The target is a minor tail protein from an unclassified member of the Caudoviricetes.

Target sequence: MEIKIDVQPANVTKTADRLLEGDAVIWEGNLAVLVEAGFPAFKPDHVDMTLVVYTANGSARVNPIVDRKQEFMTVRMEAR

Starting minibinder sequence: STYKVEVYLWNADPKKEEDYPKVFLDVPDDGPKGAKRQPLNPKDGSLSLEVAITKNPATGTLDVKVSLVATDGKKEVRAPQTLTVPDPDSN

Co-folded model of the target and the binder:
Amino acid sequence: MEIKIDVQPANVTKTADRLLEGDAVIWEGNLAVLVEAGFPAFKPDHVDMTLVVYTANGSARVNPIVDRKQEFMTVRMEAR
Amino acid sequence: STYKVEVYLWNADPKKEEDYPKVFLDVPDDGPKGAKRQPLNPKDGSLSLEVAITKNPATGTLDVKVSLVATDGKKEVRAPQTLTVPDPDSN
Repeated sequence: MEIKIDVQPANVTKTADRLLEGDAVIWEGNLAVLVEAGFPAFKPDHVDMTLVVYTANGSARVNPIVDRKQEFMTVRMEAR
Repeated sequence: STYKVEVYLWNADPKKEEDYPKVFLDVPDDGPKGAKRQPLNPKDGSLSLEVAITKNPATGTLDVKVSLVATDGKKEVRAPQTLTVPDPDSN
């Protein structure tokens, strides 16, 4: 018996300030997982993020600081 | 019953050797053994596990719990997601 699940971009976004650790998003076309987020005390309109991005060449850590309302396309799992 | 669960990612490069850290997809089962973790196949980004899943008797569907597990080498994060799937044996 087979269950086939696709991990794929969703048609739903979240703003940076609504993302939780473990949430999956699209970063520059790739799957990324939010590992840590902070709200810098002296930049209340920004989120300091740690993402692990999974590319064809492996994974990479990136640390963007983004506007708190920057939208990220989320990732969903869907059974075929 | 036991099901073969296959998980597919986009953008996987089938020619890459194993690289890490990778996303580990857990498919938890309901038994006392807990969740199973499987690294993605570096050649095509797929994952295949055989997992015991109990059908929901009220709905006739299967609840498949899948976690994305990511690490930056120091910290590990998990976000479980439950999918409700029609039983592939019901025709």

All structures here are models, and every effect on binding is a prediction drawn from them rather than a measurement.

## Design 1: Y3E and V66G

If Y3E and V66G go ahead, the starting design is predicted to remain by far the better binder. In its first strand, binder Y3 rests against target M1 and I3, while in its fifth, V66 meets target M77. The variant yields no reliable bound arrangement, so its contacts cannot be read. A charge beside nonpolar residues and a flexible glycine within a strand are both plausible liabilities.

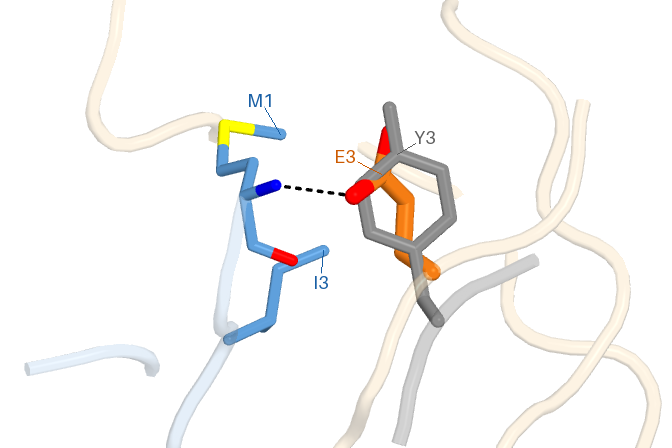
Y3E beside target M1 and I3, with the old side chain gray, the new one orange and target residues blue. The close-ups each come from a single predicted structure, whose polar contacts are dashed; the text follows the consensus of the predictions, so the two can differ.

## Design 2: W10F and R78E

Carrying W10F and R78E, the binder is expected to attach much more firmly. Binder W10, in the loop after the first strand, spreads across a target patch including V7, P9, I26 and L31, and hydrogen-bonds to the target's G29 backbone. F10 keeps target P9 and I26 and forms a backbone hydrogen bond with target V7, perhaps because a smaller ring lets the chains align better. Binder position 78, previously without a stable contact, only grazes target G22. Neither substitution can be credited alone, and both are carried forward.

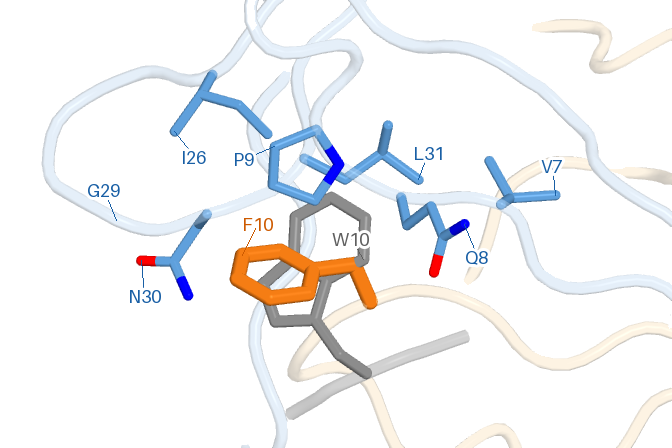
W10F among target V7, P9, I26, G29 and L31.

## Design 3: F10A and E18F

The variant with F10A and E18F shows sharply reduced predicted binding relative to design 2, the best design so far. Binder A10 retains the backbone bond to target V7 but cannot reach P9 or I26. Binder loop residue 18, formerly just brushing target S59, now lies against target T55, S59 and A60. The loss suggests that the ring at position 10 matters beyond the backbone pairing, although F18 may also contribute.

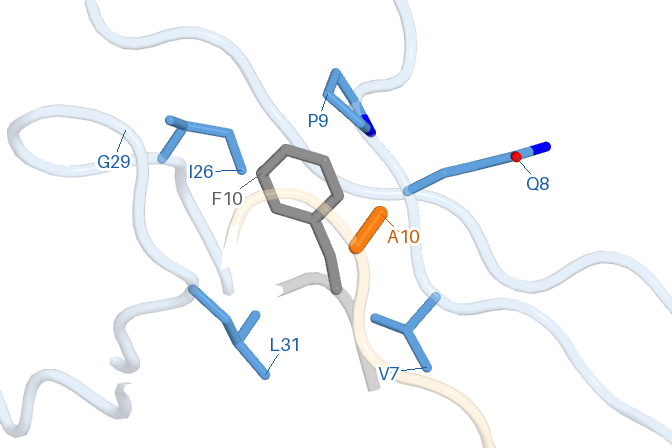
F10A near target V7, P9, I26 and L31.

## Design 4: F10L and V66S

If F10L and V66S are adopted, the best design so far is predicted to stay the stronger binder. Binder L10 touches target N30, giving up P9, I26 and the backbone bond to target V7. Binder S66 still meets target M77, but offers a polar hydroxyl to a nonpolar side chain. Leucine may be a poor stand-in for a flat ring, though the two effects cannot be separated.

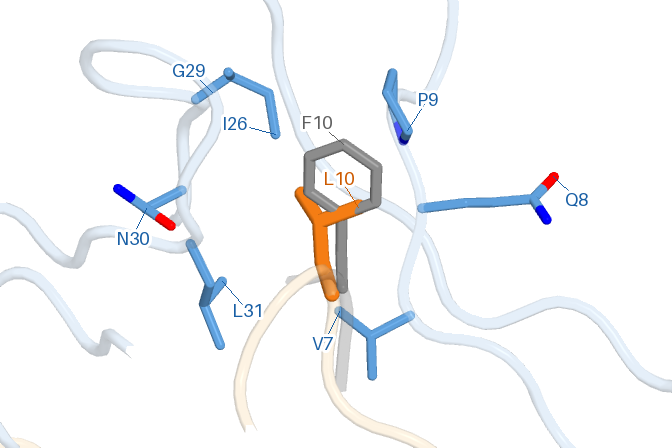
F10L near target V7, P9, I26 and N30.

## Design 5: V5L and E18L

Carrying V5L and E18L, the binder is expected to hold the target far less firmly. Binder L5, in the first strand, adds target I5 to valine's contact with I3, and binder L18 reaches target T55. Elsewhere, binder Y8 loses target K4, and binder P21 loses target Y54. The new contacts do not explain the decline, but leucine may displace neighboring residues, and it favors strands less than valine does.

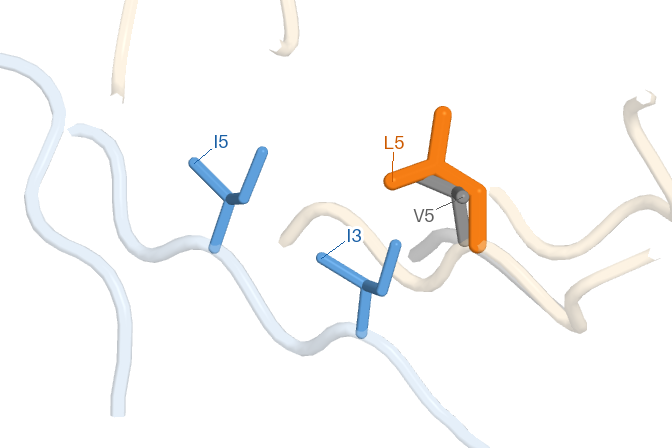
V5L beside target I3 and I5.

## Design 6: Y8A and N11E

The variant with Y8A and N11E shows much weaker predicted binding. Binder Y8 lies against target K4 and R80, whose long, positively charged side chains suit an aromatic ring. A8 keeps the backbone bonds to target I5 and V7 but loses this packing. In the adjoining binder loop, E11 lacks asparagine's hydrogen bond to the target's G29 backbone. Either loss could be responsible.

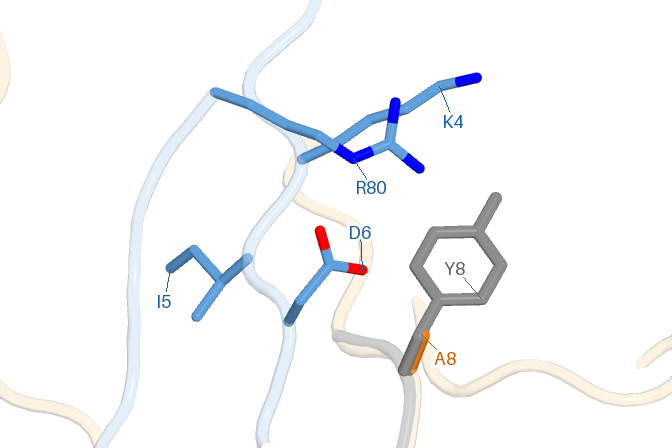
Y8A near target K4, I5, D6 and R80.

## Design 7: Y8A and L68F

If Y8A is instead paired with L68F, the best design so far is predicted to remain far ahead. Binder A8 again leaves target K4 and R80 uncovered. In the binder's fifth strand, F68 keeps leucine's contacts with target L31 and M77 and adds target V7. Two large losses sharing Y8A point toward the tyrosine, although its removal is never tested alone.

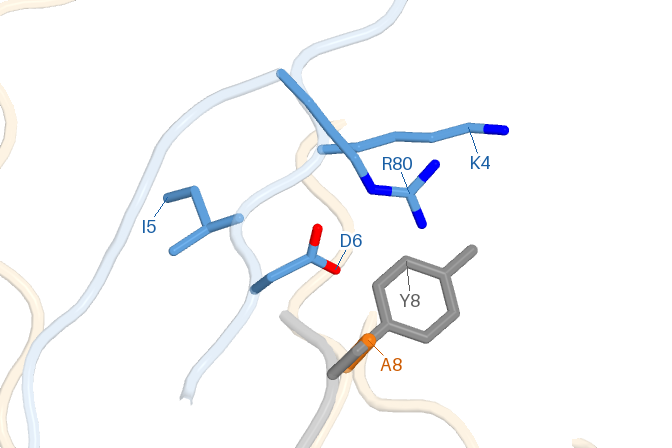
Y8A with target K4, I5, D6 and R80.

## Design 8: N11K and A79S

Carrying N11K and A79S, the binder is expected to attach more firmly. Binder K11 makes no lasting contact, giving up asparagine's bonds to the target backbone at G29 and A56. In the sixth binder strand, A79 only skims target G22 and M77, whereas S79 hydrogen-bonds to the G22 backbone and touches target V33. Binder L9 and L40 also gain target Y54. A small hydroxyl finding a backbone partner plausibly helps, though it is not isolated. Both substitutions are carried forward, making this the best design so far.

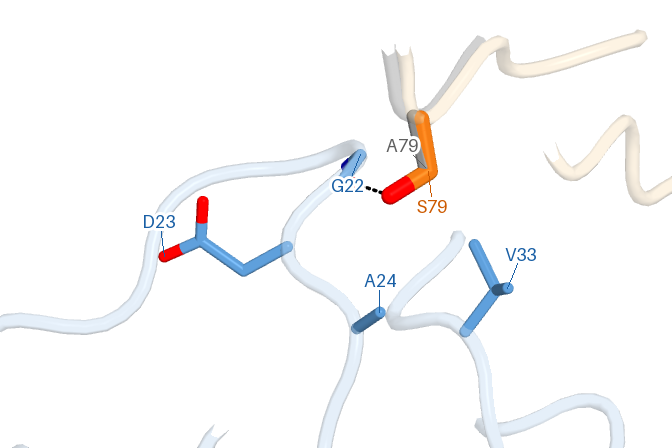
A79S near target G22, D23, A24 and V33.

## Design 9: E6R and L9I

The variant with E6R and L9I shows essentially unchanged predicted binding and is not retained. Binder R6 replaces a like-charge pairing with target E2 by a salt bridge, while keeping the backbone bonds to target I3 and I5. Binder I9 meets target V7 and Y54, as leucine does. The salt bridge may be worth little because water competes for both charges.

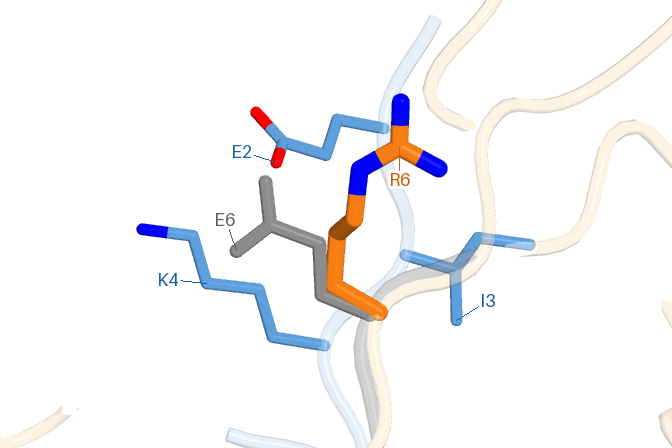
E6R beside target E2, I3 and K4.

## Design 10: P21V and S46N

If P21V and S46N go ahead, the best design so far is predicted to be roughly matched, so it stands. Both sit in binder loops. V21 preserves proline's contact with target Y54, and N46 hydrogen-bonds to target S59, which serine scarcely reaches. Binder D44 meanwhile stops packing against target S59 and binder L9 loses target Y54, so gains and losses may cancel.

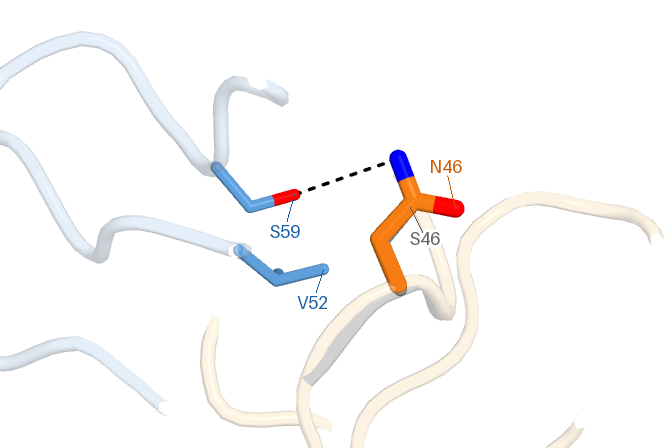
S46N near target V52 and S59.

## Design 11: V66F and E78H

Carrying V66F and E78H, the binder is expected to attach less firmly. Binder F66 keeps target M77 and extends to target I5, but binder L83 loses its own contact with that isoleucine. Binder H78, like glutamate, hardly meets target G22. The large ring may therefore crowd a site already filled, although a cost from histidine cannot be excluded.

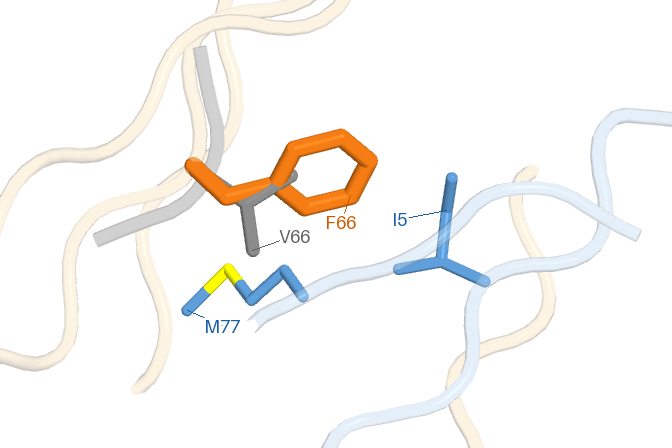
V66F beside target I5 and M77.

## Design 12: L9I and E78D

The variant with L9I and E78D shows about the same predicted binding and is set aside. Binder I9 again contacts target V7 and Y54, and binder D78 remains at the fringe of target G22. Each substitution preserves both chemistry and contacts, which is consistent with the flat result.

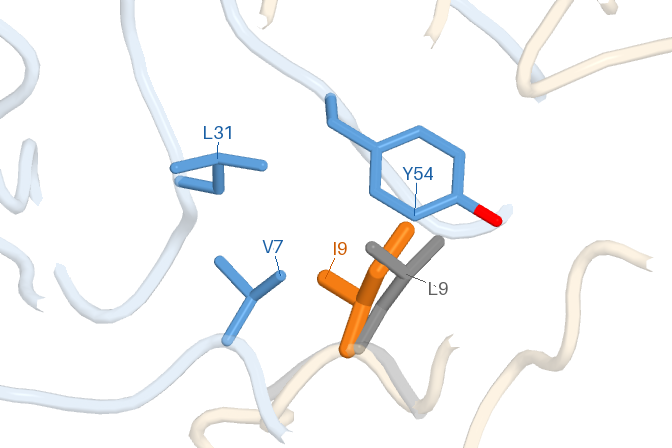
L9I among target V7, L31 and Y54.

## Design 13: K4L and E17K

If K4L and E17K are adopted, the binder is predicted only to equal the best design so far, which stays. Binder L4 keeps lysine's backbone bonds to target M1 and I3 and its contact with target E2. In a binder loop, K17 loses glutamate's salt bridge to target R80, while binder D72 gains one with target R61. Neither original charge appears essential, though the new bridge may compensate.

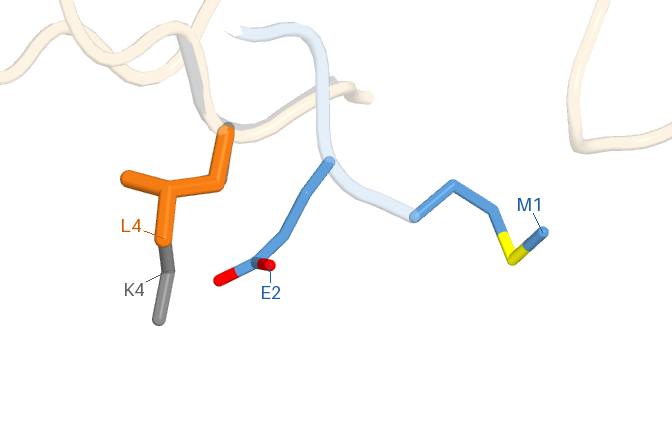
K4L beside target M1 and E2.

## Design 14: K4Y and Q81F

Carrying K4Y and Q81F, the binder is expected to attach about as firmly, and neither is kept. Binder Y4 preserves the backbone pairing but no longer touches target E2. In the sixth binder strand, Q81 hydrogen-bonds to the target backbone at V75 and M77, whereas F81 simply lies against target V75, R76 and M77. Broad nonpolar contact may offset the missing bonds.

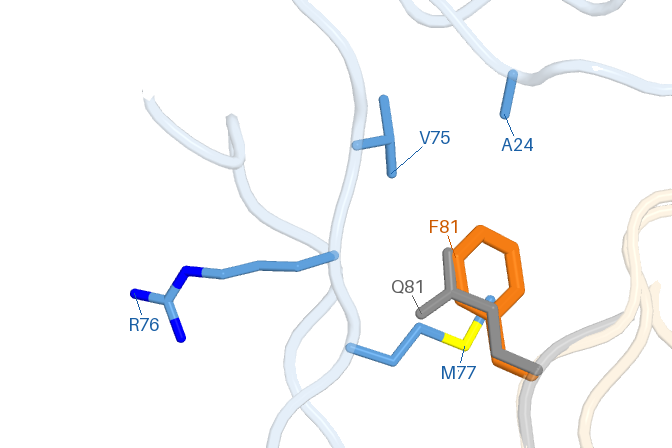
Q81F near target A24, V75, R76 and M77.

## Design 15: Y3F and L40Y

The variant with Y3F and L40Y shows little change in predicted binding and is not pursued. Binder F3 keeps target I3 and adds M1, suggesting that the tyrosine hydroxyl is dispensable. Binder loop residue Y40 retains target Y54, reaches G58 and hydrogen-bonds to the target's T55 backbone. Binder P21 loses target Y54, however, so the larger residue may merely redistribute contact.

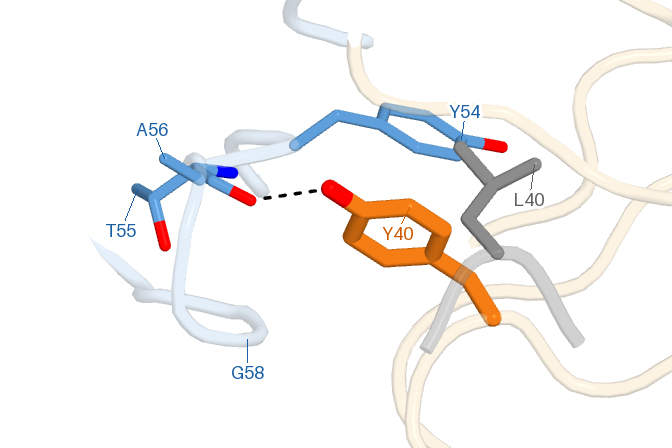
L40Y near target Y54, T55, A56 and G58.

## Design 16: L68D and K75H

If L68D and K75H go ahead, the best design so far is predicted to be much the better binder. Binder L68 covers target V33 and M77, but D68 only brushes V33 and brings a charge to a nonpolar surface. Binder loop residue H75 keeps the hydrogen bond to the target's V35 backbone, yet loses lysine's packing on V35 and salt bridge to target E21. Both changes could plausibly be costly.

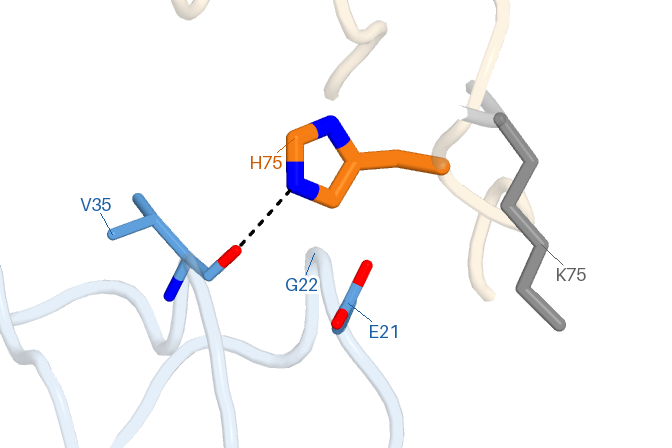
K75H near target E21, G22 and V35, with the old binder laid onto the new pose.

## Design 17: L9F and E17F

Carrying L9F and E17F, the binder is expected to hold the target about equally well, so the best design so far stands. Binder F9 adds target L31 to V7 and Y54, while binder F17 exchanges the salt bridge with target R80 for contact with target A56. Position 9 appears to accommodate several hydrophobic shapes, and the bridge again seems expendable.

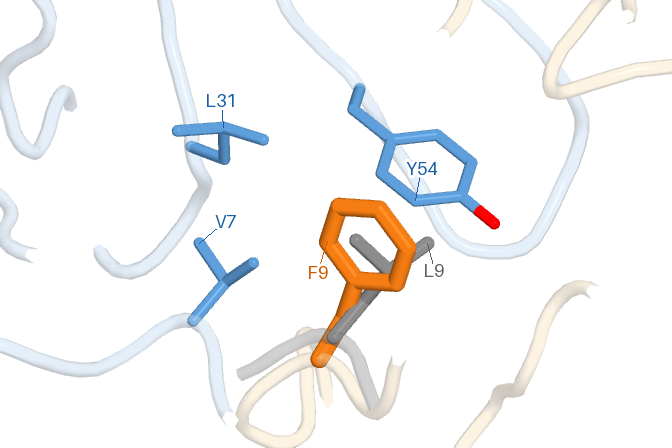
L9F among target V7, L31 and Y54.

## Design 18: Y8K and Q81M

The variant with Y8K and Q81M shows reduced predicted binding. Binder K8 keeps its backbone bonds but loses tyrosine's contact with target K4 and R80, and brings a positive charge near both. Binder M81 touches target V7 and M77 without glutamine's hydrogen bonds. Since those bonds are also absent in design 14 without net cost, the lost tyrosine is the likelier cause.

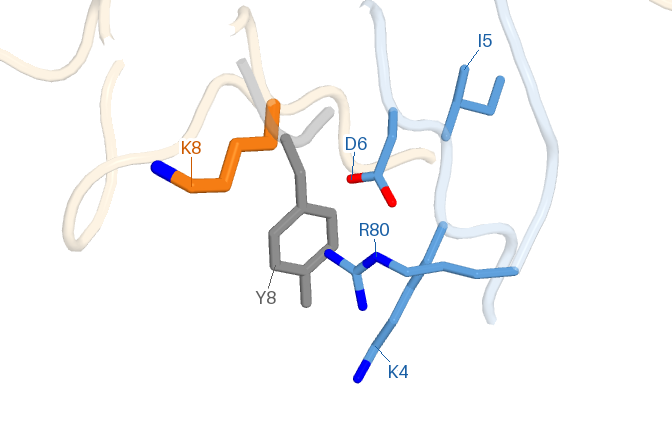
Y8K near target K4, I5, D6 and R80.

## What the target asks of a binder

The best design overall is design 8, which carries W10F, N11K, R78E and A79S and is predicted to bind far better than the starting design, with a confidently modeled interface.

Final sequence: STYKVEVYLFKADPKKEEDYPKVFLDVPDDGPKGAKRQPLNPKDGSLSLEVAITKNPATGTLDVKVSLVATDGKKEVESPQTLTVPDPDSN

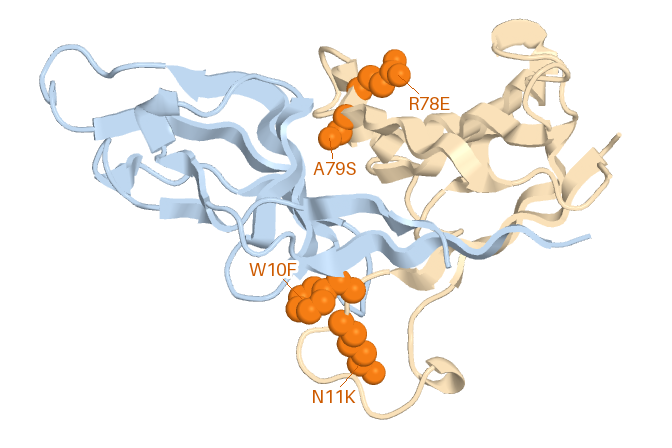
The final complex, with the target pale blue, the binder pale orange and side chains that differ from the start shown as orange spheres.

The predictions favor a binder whose first strand pairs, backbone to backbone, with the target from M1 to V7. Along this stretch they favor an aromatic residue at binder position 3 against target I3, tyrosine at 8 against target K4 and R80, a hydrophobic residue at 9 against target V7 and Y54, and phenylalanine at 10 against target P9, I26 and L31.

On the neighboring surface, the favored binder has moderate-sized nonpolar side chains, V66 and L68, over target M77 and V33. Its K75 reaches target E21, and its S79 bonds to the target's G22 backbone. Binder positions 4, 6, 17, 21, 40 and 46 appear tolerant, and position 81 accepts glutamine or phenylalanine.

The predictions argue against removing the rings at binder positions 8 and 10, placing acidic residues at 3 or 68, and replacing V66 with glycine, serine or phenylalanine. Designs with leucine at 5 or a bulky nonpolar residue at 18 also fare poorly. Because the substitutions come in pairs, these preferences remain inferences, best supported where they recur, as with binder Y8. Added contacts or salt bridges do not reliably improve predicted binding, and preserving the strand pairing and the side-chain fit around it appears to matter more.